# Designing a minibinder against a BlaI/MecI/CopY family regulator

The target is a BlaI/MecI/CopY family transcriptional regulator from Bacillota.

Target sequence: MKFSKLTKRESEIMSILWNTDSEMSAIDIMNASDGISLNTIQQTLQKLLKLNFIHISGVGMHKKSLTRLFRPSVDEADYISAFISKSAFAKLASNFIKQVNNEEALEELSELIVRKREELKD

Starting binder sequence: MLSEEEIRRRAERLGAEIIRAFLESPGGESIIDIDDIDFSEYDLSPDEQELILDWIREYLESQ

In silico complex, binder last:
């Protein structure tokens, strides 16, 4: 799947959203940012909505204001994968496997590899 | 004269409609002051407006 390449500001906001497990308001994103103004965040969120990188996931309240809450619509892995070379991707996967300490994660990856090798024999 | 139950159900319906409109409005304000909500199109008394606002506050606090 092809994606629009994000600007620096768009990437900063997406990174906050991808690293947070909950829905976030513009105020939440501002508070998680390193000094980005609320106006800039609101402007960037409108661009990200138009790009279909995020969606409105709910409604919240901050003091006396209703706020929209946002979540990503695009997975970080899918976005990053769209812009890296095959060799860079293979190196990243190798590095991840070398560093993982979770047997459940390794077992899941092993099953994917076995399944893929079987598909290639057809 | 509307019963208390009928008044409450109307406030809940209109409160939900206001939230939905806020989430779906063209031009996409991400933050709106609850005191700036425009009730004029609904022909509501001040008491009815306050019931709707109370419902909205209570709904959002329960989340």
């Amino acid at each position: 799947m092809k994606f629009s390449k994000l600007t620096k500001r768009e990437s900063e906001i997406m990174s906050i959203l991808w690293n947070t497990d909950s829905e976030m308001s513009a105020i939440d994103i501002m508070n998680a940012s390193d000094g980005i103004s609320l106006n800039t965040i609101q402007q960037t969120l409108q661009k990200l909505l138009k790009l279909n990188f995020i969606h409105i996931s709910g409604v919240g309240m901050h003091k006396k204001s209703l706020t929209r809450l946002f979540r990503p619509s695009v997975d970080e892995a899918d976005y990053i994968s769209a812009f890296i070379s095959k060799s860079a991707f293979a190196k990243l996967a190798s590095n991840f496997i070398k560093q993982v300490n979770n047997e459940e994660a390794l077992e899941e990856l092993s099953e994917l590899i076995v399944r893929k090798r079987e598909e290639l024999k057809d | 004269m509307l019963s208390e139950e009928e008044i409450r159900r109307r406030a809940e319906r209109l409160g939900a409609e206001i939230i939905r409109a806020f989430l779906e409005s063209p031009g996409g304000e991400s933050i709106i002051d609850i005191d700036d909500i425009d009730f004029s199109e609904y022909d509501l008394s001040p008491d009815e407006q306050e019931l709707i606002l109370d419902w909205i506050r209570e709904y959002l606090e329960s989340q």

All structures and outcomes here are computed predictions, not measurements, and real binding may differ.

## The first helix and the loops around the strand

What happens when a binder loop serine becomes tryptophan, S25→W?

The variant is predicted to bind worse, so the starting design remains the template, the best design so far on which each round builds. Position 25 hydrogen-bonds to target R68 through its backbone with either side chain, and the indole finds no partner. Binder L23 gains contact with target G58, and binder G27 a backbone hydrogen bond to target R68, so the contacts do not explain the decline.

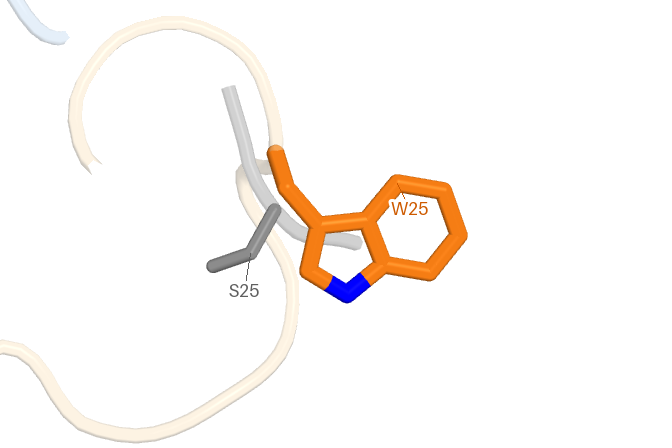
S25→W, with the old binder laid onto the new pose, the old side chain gray and the new orange; target residues, blue in other close-ups, are too distant to appear. The close-ups each come from a single predicted structure, whose polar contacts are dashed; the text counts only contacts that most of the models share.

How does the binder respond to I19→V + I31→V, each removing one carbon?

Predicted affinity is far lower, and the pair is dropped. In the template, I19 of the first helix rests on target V59, while I31 of the strand sits against target I27, L38 and T67. The variant cannot be placed reliably on the target. Valine may be too short for one or both hydrophobic sites.

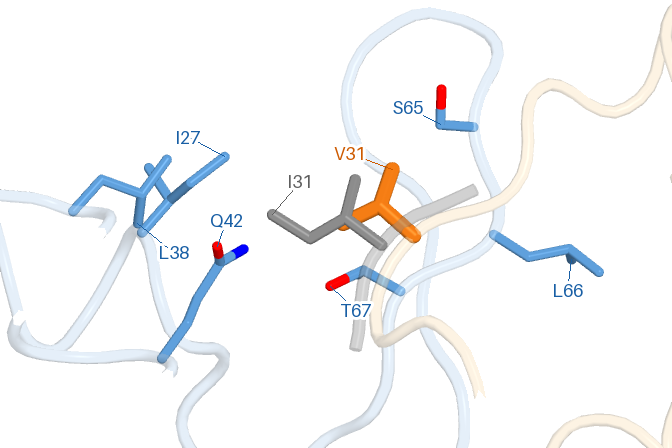
I31→V among target I27, L38, Q42, S65, L66 and T67.

What does D35→Y do in the loop after the binder's strand?

It is predicted to be neutral, and the template keeps D35. The aspartate forms a salt bridge with target K64, whereas tyrosine lies against that lysine, and binder I34 picks up contact with target M61. Lysine has a hydrocarbon stem as well as a charged tip, so packing may make up for the lost charge pair.

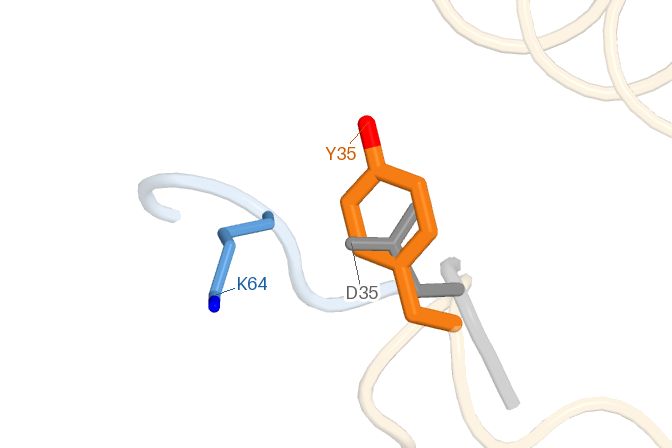
D35→Y beside target K64.

What follows from adding a hydroxyl in the binder's first helix, F22→Y?

The mutation is predicted to be deleterious and is not kept. Both rings nestle against target V59, L66, T67 and R68, and tyrosine adds a hydrogen bond to the backbone of L66. Binder L23 also reaches target I56 and G58. However, target R68 loses its hydrogen bond with the backbone of binder E29 and its packing with binder S30, suggesting that accommodating the hydroxyl disturbs the neighboring loop.

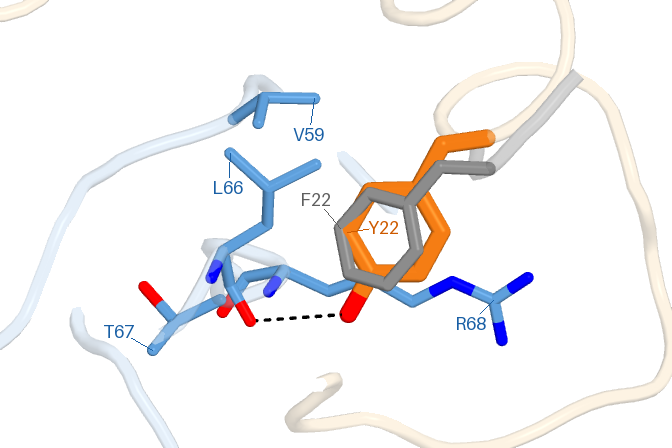
F22→Y with target V59, L66, T67 and R68.

## Around target M61, L66 and R68

How does the isomer swap I56→L in the binder's second helix fare?

It is predicted to bind worse, so isoleucine stays. Binder I56 only grazes target M61 and L66, and leucine makes no lasting contact with the target. So faint a contact is a thin explanation, and packing within the binder may also be involved.

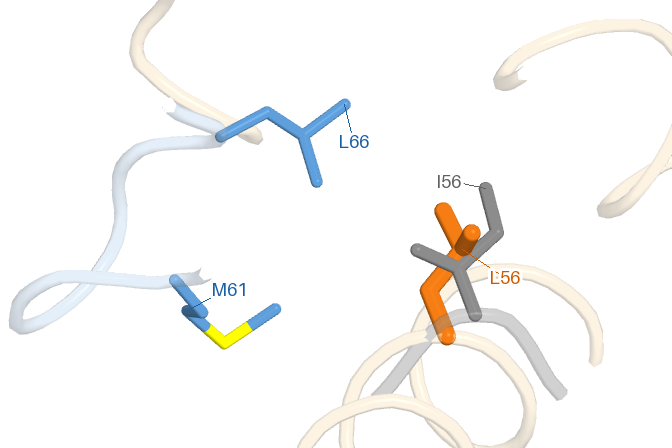
Binder I56→L near target M61 and L66.

What is the effect of E12→M + I34→L, in the binder's first helix and the loop after its strand?

Predicted affinity is higher, and both mutations enter the template. Position 12 has no stable target contact before or after. Position 34 keeps its packing and its backbone-to-backbone hydrogen bond with target K64, but leucine also reaches target M61 and L66. Branching farther from the backbone may suit this hydrophobic patch, although the round cannot separate that effect from any contribution of M12.

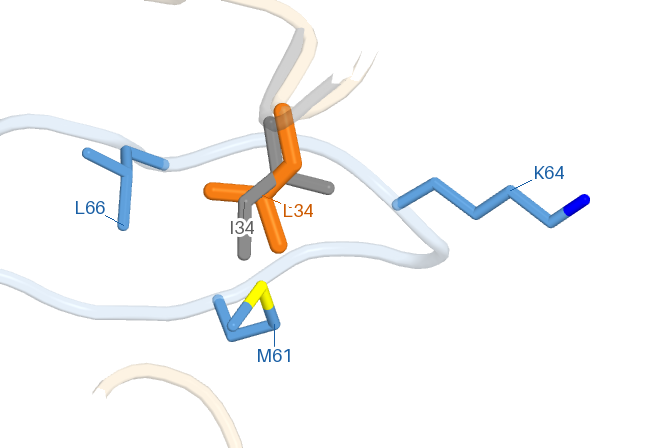
I34→L with target M61, K64 and L66.

What comes of S30→P + I32→N, just before and within the binder's strand?

The pair is predicted to be strongly deleterious and is discarded. In the template, S30 pairs its backbone with that of target R68, hydrogen-bonds to Q42 and leans on R68 and F70. Binder I32 both pairs with and packs against target L66. No dependable complex emerges for the variant. Proline lacks the amide hydrogen used in backbone pairing, and asparagine puts a polar group beside a leucine, so either could be responsible.

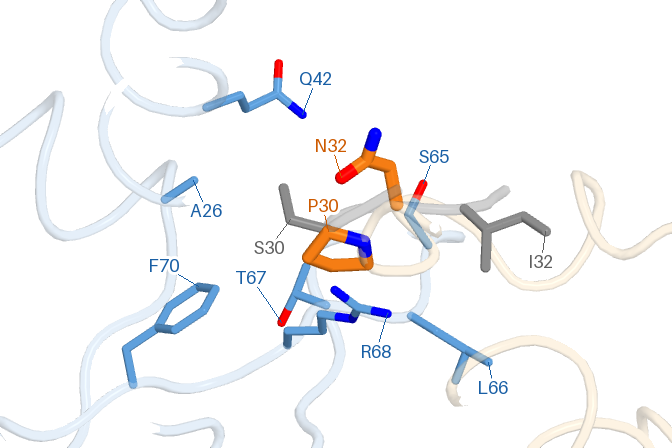
S30→P + I32→N laid onto the earlier design's pose, with target residues including Q42, L66, R68 and F70.

Where does I56→Y + L60→I in the second helix leave the binder?

It is predicted to bind far worse, and the template is unchanged. Binder L60 ordinarily covers target V59 and M61, with binder I56 at the fringe of target M61 and L66. With both mutated, the binding arrangement becomes uncertain. A bulky ring at 56 might crowd the site, or a β-branched residue at 60 might fit the helix poorly.

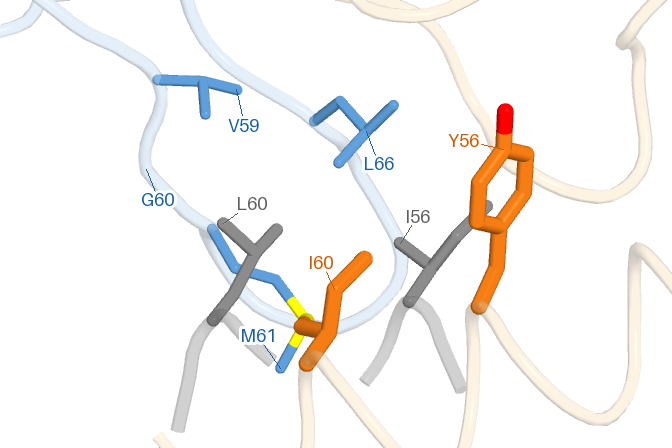
Binder I56→Y + L60→I near target V59, G60, M61 and L66.

What if the ring in the binder's first helix gives way to an aliphatic side chain, F22→L?

Predicted affinity is much lower, so F22 stays. Leucine still meets target V59, L66 and R68 but no longer reaches T67. Binder S30 loses its hydrogen bond to target Q42 and its contact with F70, and binder I32 stops packing against target L66. New contacts, from binder I18 and I56 to target L66 and from binder L23 to target G58, do not compensate. Together with the tyrosine result, this suggests that phenylalanine's shape helps seat the adjoining loop and strand.

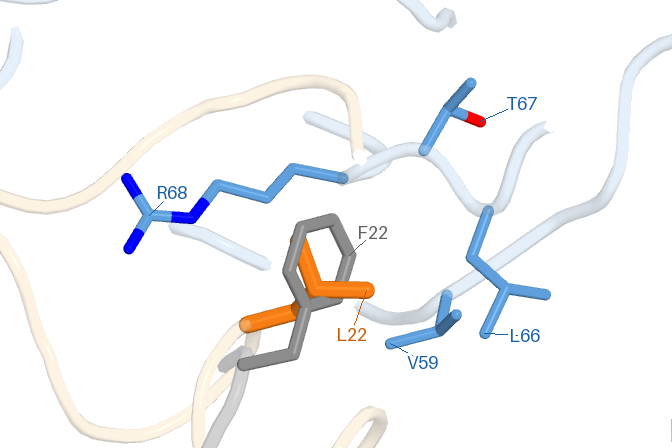
F22→L with target V59, L66, T67 and R68.

How does R57→F in the binder's second helix compare with the template?

Predicted affinity is about the same, and arginine is retained. R57 just brushes target M61, whereas phenylalanine settles against it. Aromatic rings often pair well with methionine, but here the closer contact brings no clear advantage.

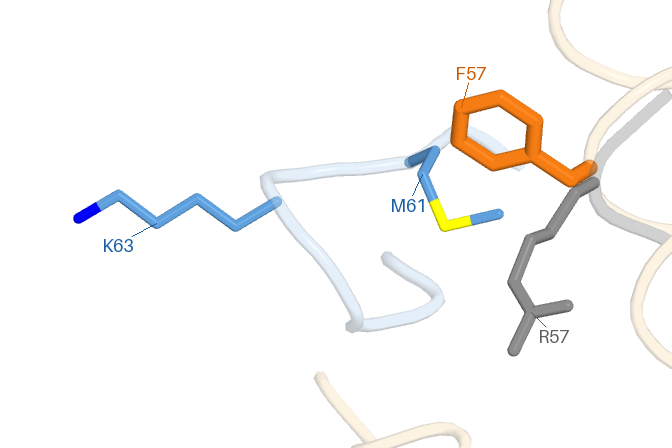
R57→F near target M61 and K63.

## Where the first helix leads into the loop and strand

What does a positive charge in the binder's first helix, L23→K, bring?

The mutation is predicted to be beneficial and joins the template. Leucine contacts target V59, while lysine extends along the target strand to touch I56 and G58 as well. No salt bridge appears, so the gain may come from its long, flexible stem, with the charge free to face water. Reach may not be the whole story, since L23 makes these same contacts in the F22→Y variant.

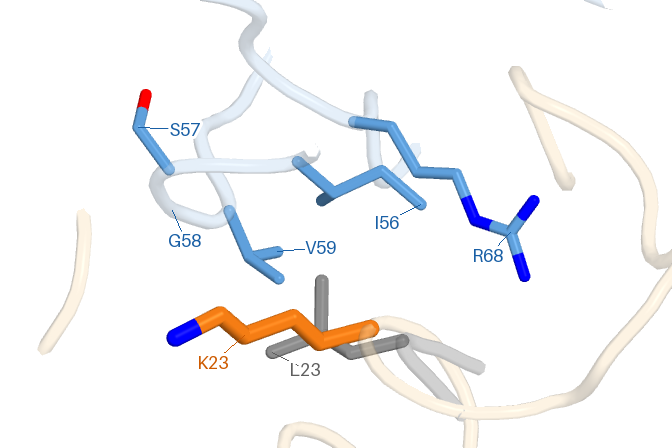
L23→K alongside target I56, S57, G58, V59 and R68.

And a negative charge in the binder loop that follows, S25→E?

This variant is predicted to bind better and becomes the template. The backbone hydrogen bond to target R68 persists and nothing new forms, so direct contacts do not account for the gain. A longer-range attraction between glutamate and the arginine is plausible, and it is something the uncharged tryptophan tried here could not offer.

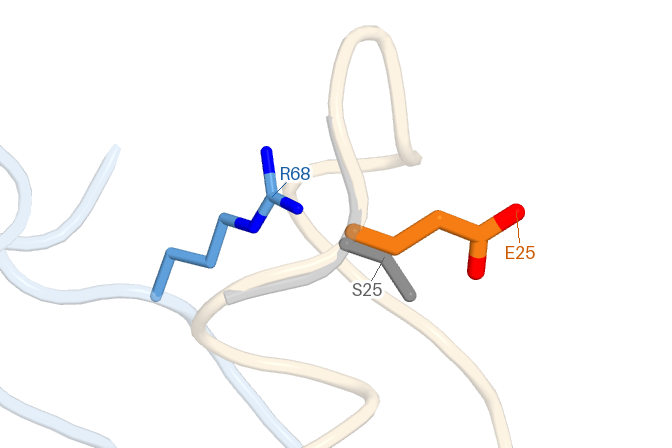
S25→E beside target R68.

How does G28→D + I32→Q, in the binder's loop and strand, turn out?

Predicted affinity is lower, and neither mutation is kept. The backbone at 28 still hydrogen-bonds to target Q46 but lets go of R68, which bonds to binder G27 instead. Glutamine at 32 preserves the backbone pairing with target L66 but loses the packing against it. The cost may lie in that missing hydrophobic contact, in the loss of glycine's conformational freedom, or in both.

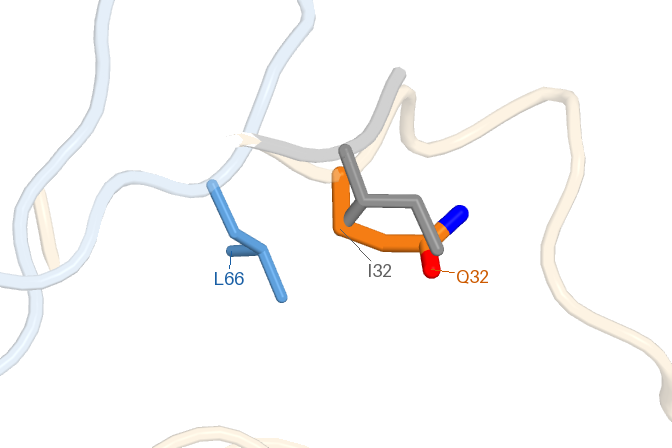
I32→Q beside target L66.

What results from I32→K + D35→S, in the binder's strand and the loop beyond it?

The combination is predicted to bind far worse and is set aside. It replaces the side chains that pack against target L66 and form the salt bridge with target K64, and no trustworthy bound structure is obtained. Adding a positive charge while removing a negative one near K64 may cause repulsion. Every polar replacement of I32 has accompanied a decline, though always alongside another mutation.

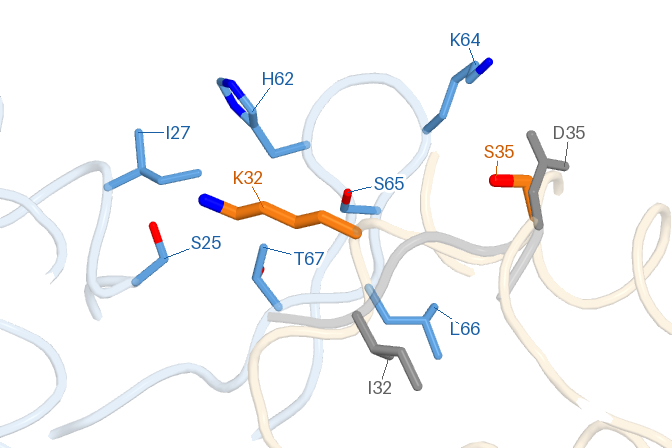
I32→K + D35→S laid onto the earlier design's pose, with target residues including I27, H62, K64 and L66.

## The edge of the interface and beyond

What does I56→M + E61→N do in the binder's second helix?

The pair is predicted to be neutral, leaving the template as it is. Methionine makes firm contact with target L66, where isoleucine only skimmed target M61 and L66. Binder N61 comes faintly into contact with target M61, whereas glutamate had no consistent partner. These peripheral changes may matter little, or their effects may cancel.

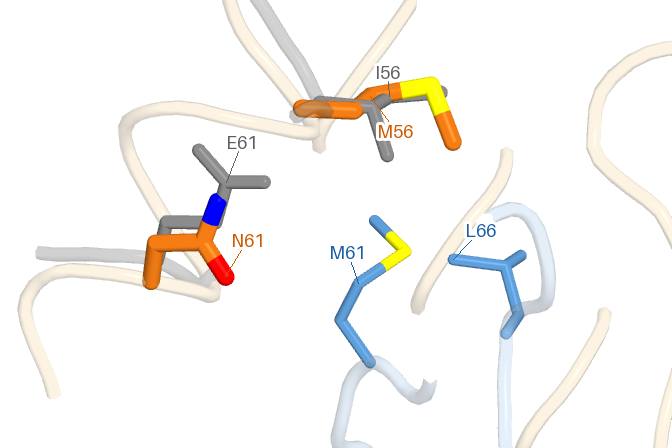
Binder I56→M + E61→N near target M61 and L66.

What about M1→N, at the binder's amino terminus?

Predicted affinity is essentially unchanged, and M1 stays. Neither residue holds a contact with the target. The salt bridge between binder D35 and target K64 disappears in this variant, which suggests, as D35→Y did, that it contributes little.

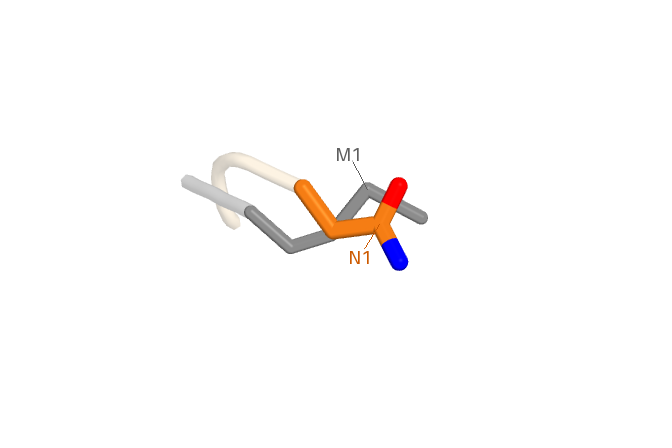
M1→N, with no target residue close enough to be drawn.

## What this target wants from a binder

The best design overall carries E12→M + L23→K + S25→E + I34→L. It is predicted to bind far better than the starting design, and its interface is modelled with confidence.

Final binder sequence: MLSEEEIRRRAMRLGAEIIRAFKEEPGGESIIDLDDIDFSEYDLSPDEQELILDWIREYLESQ

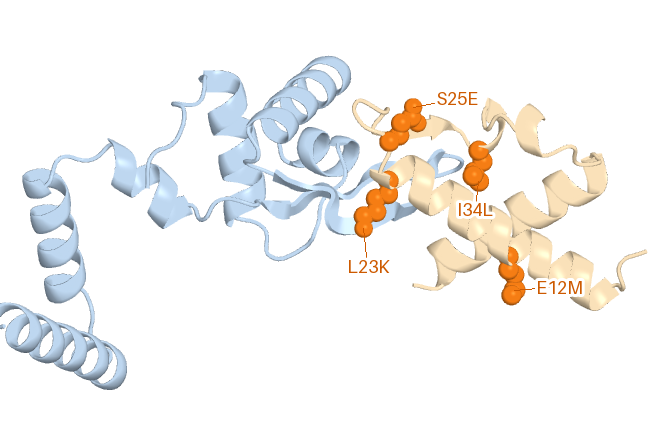
The whole final complex, with the target pale blue, the binder pale orange and the side chains that differ from the start as orange spheres.

The predictions favor a binder whose backbone at positions 30, 32 and 34 pairs with target R68, L66 and K64, respectively, with hydrophobic side chains around that pairing. These are isoleucine at 31 for target I27, L38 and T67, isoleucine at 32 for target L66, and leucine at 34 for target M61 and L66, though the leucine's gain was seen only together with M12. From the binder's helices, I19 and L60 cover target V59, and R57 and L60 meet target M61. At binder position 22, phenylalanine is preferred over tyrosine and strongly over leucine.

Nearby, the predictions favor lysine at binder position 23 and glutamate at 25. The best design also keeps the small G28 and S30, which hydrogen-bond to target Q46, Q42 and R68. Binder positions 1, 35 and 57 tolerate the replacements tried.

The predictions disfavor tryptophan at binder position 25 and leucine at 56. On the evidence of paired mutations only, they also caution against valines at 19 and 31, aspartate at 28, proline at 30, polar residues at 32, and tyrosine at 56 with isoleucine at 60. Extra contacts alone do not ensure higher predicted affinity: the favored mutations all leave the existing network around target L66 and R68 intact.